# Minibinder design against a stress-response A/B barrel protein

The target is the stress-response A/B barrel domain-containing protein from Bacteroides reticulotermitis.

Target sequence: MYRHIFNGVVKEGISEETIEARLDALQVLKTLPQAKSVTIGRNLQWYTPQEVLIVIADFKNKSDWEAFVTSAEHTALDEVASEVFDLEKSCGYQIEY

Starting binder sequence: SPMTPEEREAYLAEMRAEQEAVIEEIERLREAGRIEELLEAYAAFKREFARRIAGLSREDRRAVAEESIDFFVYVYRLLESQ

All structures and outcomes here are computed predictions, with no experimental confirmation.

## Round 1: E66D

E66D is predicted to roughly match the baseline, the best design so far, which here is the starting binder. This position on binder helix 3 lies near the negative charge of target E83. Aspartate is shorter than glutamate but keeps a like charge nearby, so any repulsion probably persists. The baseline keeps E66.

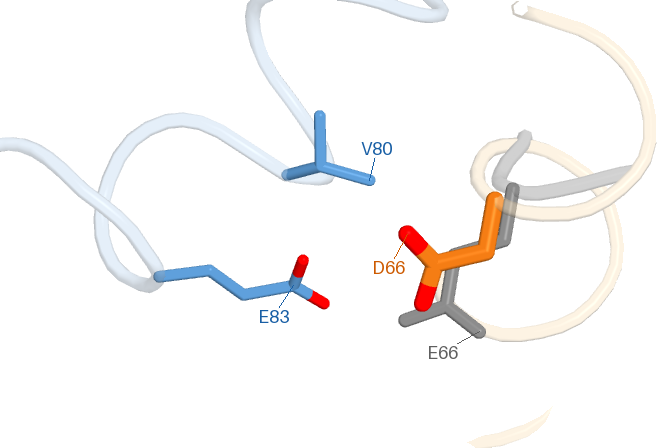
E66D with target V80 and E83, showing the old side chain in gray, the new one in orange and target residues in blue. Dashes in these pictures mark polar contacts in a single prediction; the description keeps to bonds found in a majority of the models.

## Round 2: R77K

Consider R77K, which leaves predicted binding about the same. On binder helix 3, both arginine and lysine form a salt bridge with target D24, as their shared positive charge allows. R77 stays.

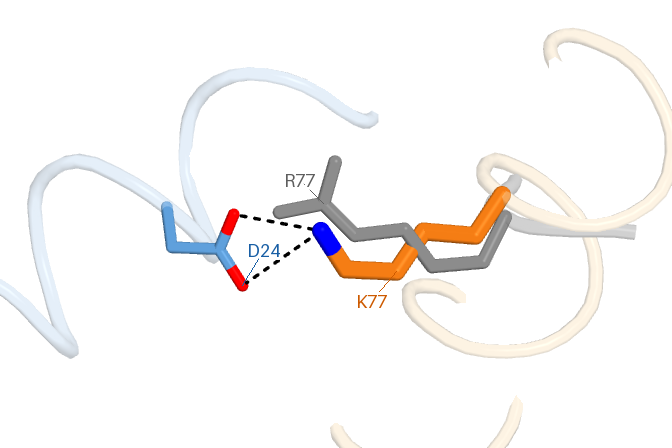
R77K with target D24.

## Round 3: K46F

Variant K46F brings a large loss in predicted affinity and is dropped. K46, on binder helix 2, rests against target A72 and forms a salt bridge with target E73. Phenylalanine cannot pair with that charge, a plausible cause, but the variant's pose is too uncertain to read its contacts.

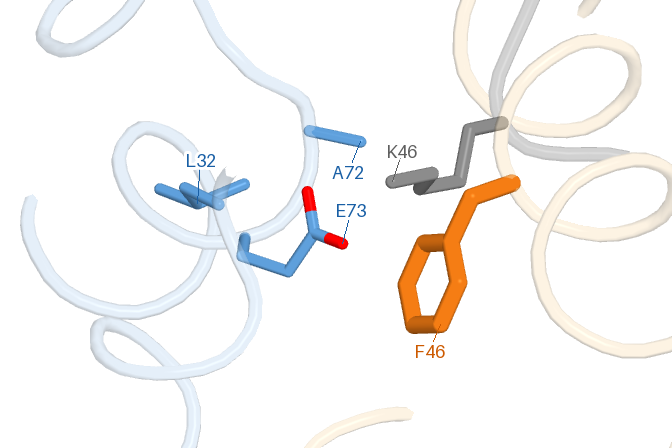
K46F with target L32, A72 and E73.

## Round 4: Y76A

Modeling suggests that with Y76A the binder roughly retains its affinity. Y76, on binder helix 3, lies across target Q27, V28 and T31. Alanine reaches only T31, and binder Y42 loses its hydrogen bond to target E73. The contacts do not explain why this costs so little. Y76 is kept.

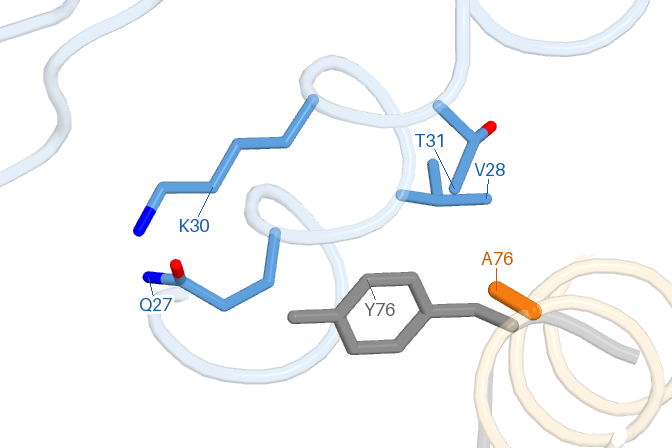
Y76A with target Q27, V28, K30 and T31.

## Round 5: I53V

Set against the baseline, I53V is predicted to come out about even. I53, on binder helix 2, only grazes target T75, and the shorter valine makes no lasting contact, so there seems to be little to lose. The baseline is unchanged.

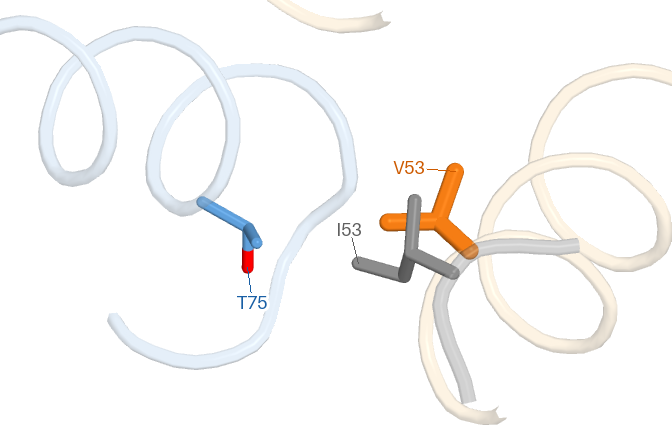
I53V with target T75.

## Round 6: F49Y

Take F49Y, which is expected to improve binding. On binder helix 2, phenylalanine touches target A72 and A76, while tyrosine touches only A72. The added hydroxyl shows no hydrogen bond to the target, so the contacts leave the gain unexplained. F49Y joins the baseline.

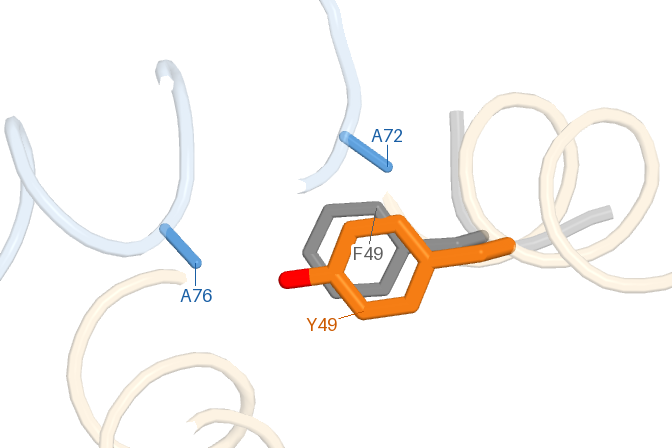
F49Y with target A72 and A76.

## Round 7: E66L

Variant E66L gives a loss in predicted affinity. Leucine removes the negative charge on binder helix 3 near target E83 and settles against target V80. Both changes look favorable, so the contacts do not account for the result. E66 stays.

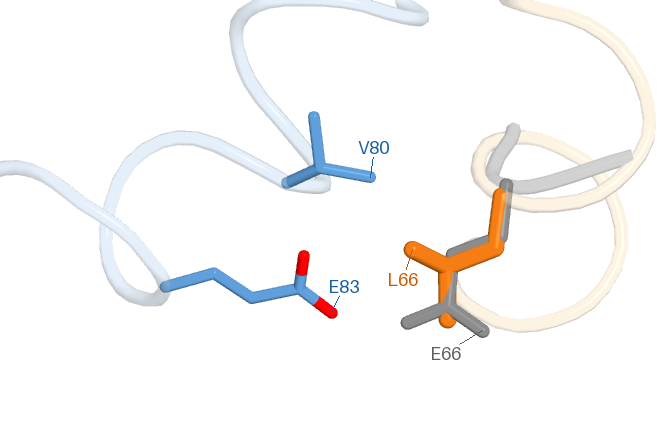
E66L with target V80 and E83.

## Round 8: F72I

Modeling suggests that with F72I the binder loses much of its affinity. The ring of F72, on binder helix 3, spans two target helices, meeting V28 on one and A72, E73 and A76 on the other. The smaller, branched isoleucine may be unable to bridge them, though the variant cannot be placed reliably. It is set aside.

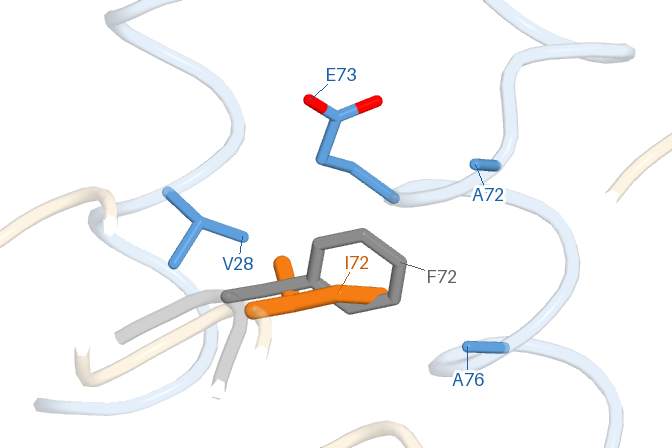
F72I with target V28, A72, E73 and A76.

## Round 9: K46R

K46R is predicted to outperform the baseline. On binder helix 2, arginine keeps lysine's packing and salt bridge with target E73 but gives up target A72. Binder Y49 now reaches target T75 and A76, while binder F72 loses touch with A76. Arginine's broad, flat charged group may engage the glutamate better. The baseline becomes K46R+F49Y.

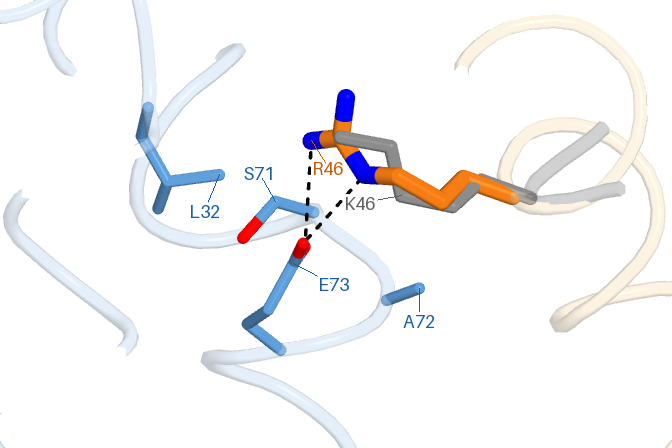
K46R with target L32, S71, A72 and E73.

## Round 10: E66L

Consider E66L again, which on the K46R+F49Y baseline sharply worsens predicted binding. As before, binder helix 3 trades a like charge near target E83 for contact with target V80. The cause is not evident in these contacts, and the mutation is dropped.

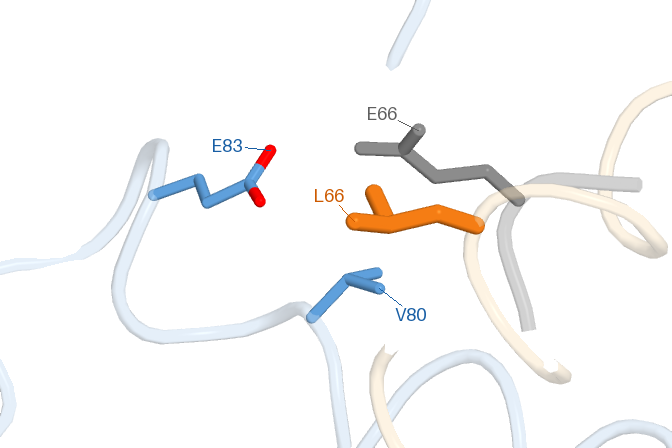
E66L with target V80 and E83.

## Round 11: F72H

Variant F72H shows a large drop in predicted affinity. Binder F72 sits against target V28, A72 and E73, whereas the histidine variant has no dependable pose. Histidine is aromatic but smaller and more polar, which suggests that this spot needs a larger hydrophobic face. F72 stays.

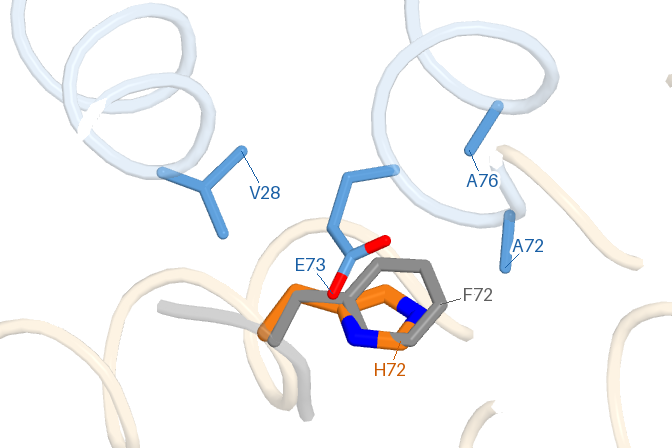
F72H with target V28, A72, E73 and A76.

## Round 12: F72Y

With F72Y, the binder's modeled affinity holds about steady. Tyrosine preserves the contacts with target V28, A72 and E73. Unlike isoleucine and histidine, it shares phenylalanine's six-membered ring, which is probably the feature that matters. The baseline keeps F72.

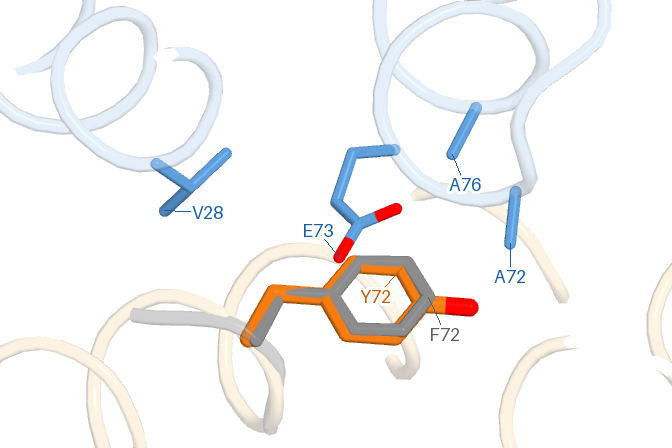
F72Y with target V28, A72, E73 and A76.

## Round 13: R62K

R62K is predicted to stand about level with the baseline. On binder helix 3, lysine keeps arginine's packing and salt bridge with target E83 but loses its hydrogen bond to target S82, which therefore seems dispensable. R62 remains.

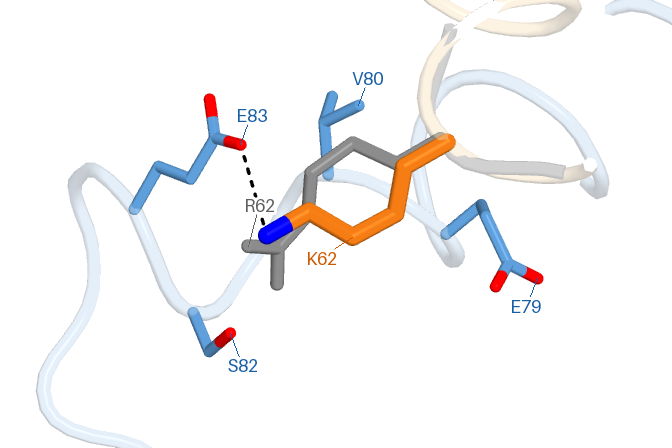
R62K with target E79, V80, S82 and E83.

## Round 14: R58P

Take R58P, which is expected to leave binding much as it is. R58, on binder helix 3, brushes target E79 and S82. Proline brushes only E79, and binder R62 loses its hydrogen bond to target S82. Proline often disrupts helices, but may be tolerated this early in one. It is not carried forward.

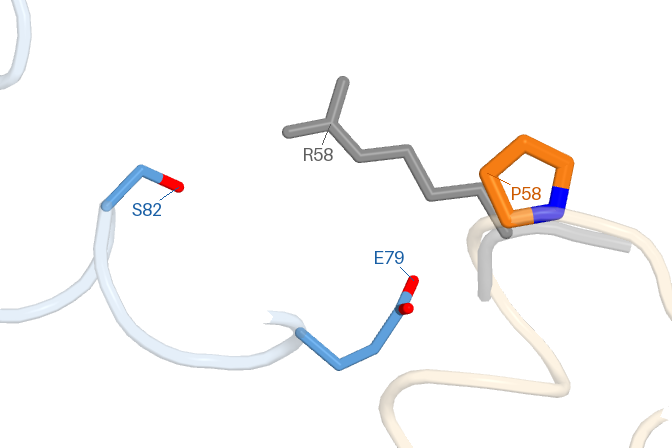
R58P with target E79 and S82.

## Round 15: Y76N

Variant Y76N suffers a large predicted affinity loss and is dropped. Asparagine keeps contact with target V28 and T31 and adds a hydrogen bond to T31, but no longer reaches target Q27. Binder Y49 parts from target T75 and A76, and binder R62 loses its hydrogen bond to target S82, while binder R58 gains a salt bridge with target E79. Since alanine is tolerated on an earlier baseline, lost bulk alone is an unlikely cause; the shifts elsewhere may contribute.

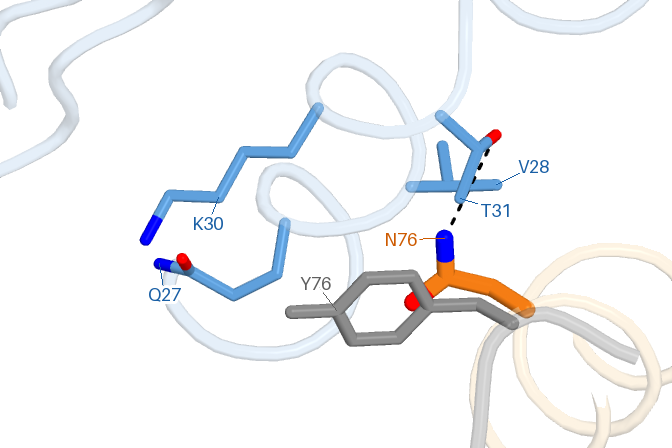
Y76N with target Q27, V28, K30 and T31.

## Round 16: A50L

Modeling suggests that with A50L the binder gains affinity. A50, on binder helix 2, has no consistent target contact, whereas leucine reaches target S71 and A72. Binder R46 also regains target A72 and forms hydrogen bonds to the backbone and side chain of target T31, although binder Y49 loses target T75 and A76. The longer hydrophobic side chain probably fills unused space. The baseline becomes K46R+F49Y+A50L.

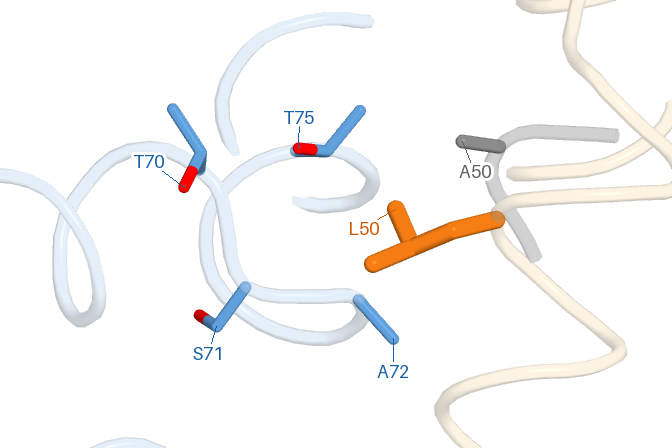
A50L with target T70, S71, A72 and T75.

## Round 17: Y76L

Y76L is predicted to fall far below the baseline. Binder Y76 now covers target Q27, V28, K30 and T31, and leucine keeps all but K30. Binder R46 also loses its hydrogen bonds to target T31, and binder L50 its contact with target S71. As with asparagine, disturbance elsewhere may matter more than size. Y76 stays.

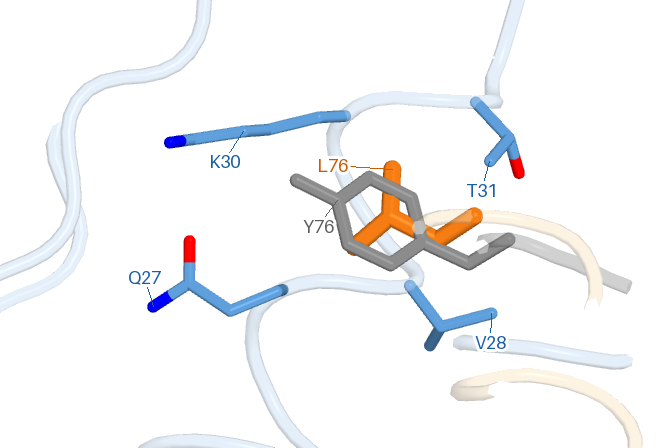
Y76L with target Q27, V28, K30 and T31.

## Round 18: R77W

Consider R77W, which has little effect on predicted binding. Tryptophan gives up the salt bridge from binder helix 3 to target D24 and finds no stable contact in its place, suggesting that the bridge contributes little. R77 is kept.

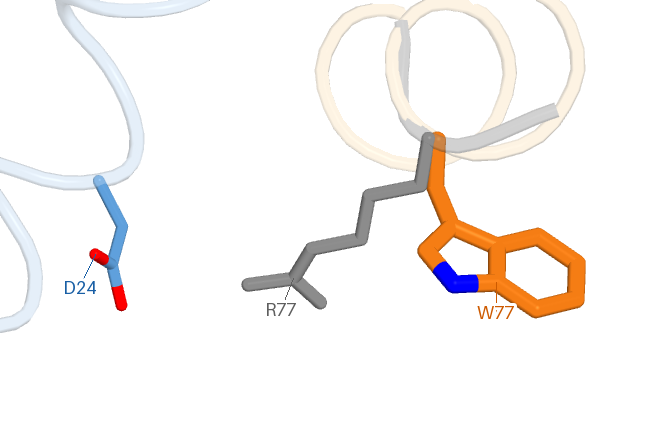
R77W with target D24.

## Round 19: A65N

Variant A65N brings a large loss in predicted affinity and is dropped. On binder helix 3, alanine and asparagine both lie against target A76 and E79, and binder E66 now touches target V80. The contacts show no clear cause, but a larger, polar amide may fit poorly where a methyl group sits close to the target.

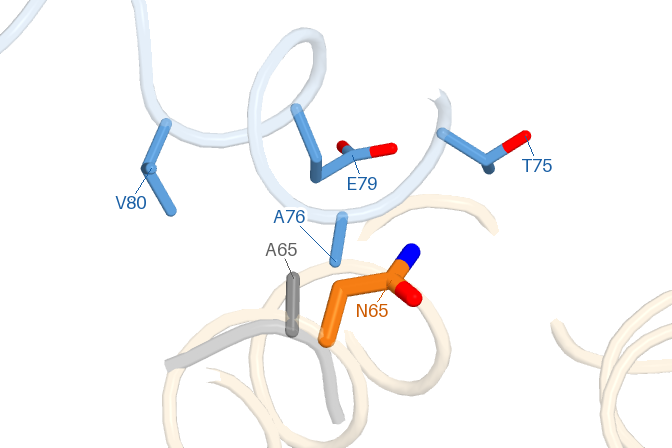
A65N with target T75, A76, E79 and V80.

## Final design

The best design is K46R+F49Y+A50L. It is predicted to bind far better than the starting binder, and its interface is modeled with confidence.

Final binder sequence: SPMTPEEREAYLAEMRAEQEAVIEEIERLREAGRIEELLEAYAAFRREYLRRIAGLSREDRRAVAEESIDFFVYVYRLLESQ

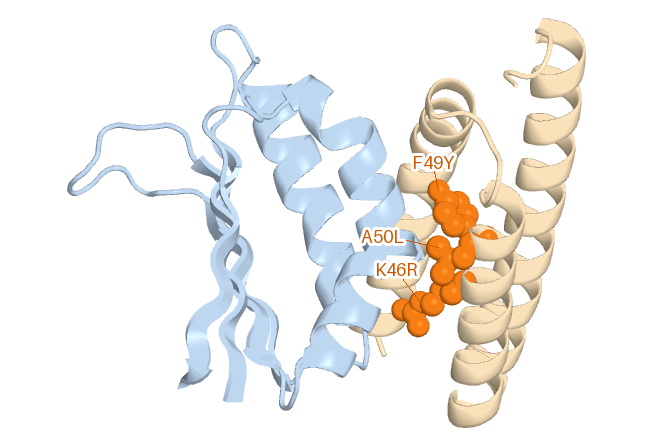
The final complex, with the target in pale blue, the binder in pale orange and the side chains of K46R+F49Y+A50L as orange spheres.

## What this target wants from a binder

The predictions favor a binder that covers the target helix bearing A72, E73 and A76 and reaches across to target V28 and T31.

On binder helix 2, they favor a positive charge at 46 facing target E73, with arginine ahead of lysine, along with tyrosine at 49 and leucine at 50 against target A72. On binder helix 3, they favor phenylalanine or tyrosine at 72 and a small residue, alanine, at 65. Tyrosine suits position 76, although alanine matches it in the starting design. Binder Y42, R61, I69, V73 and L79 also contact the target, but their importance is untested.

The predictions argue against phenylalanine at binder position 46, asparagine at 65, isoleucine or histidine at 72, and asparagine or leucine at 76. They also prefer an acidic residue to leucine at 66, despite nearby target E83. The mutations tried at binder positions 53, 58, 62 and 77 make little predicted difference.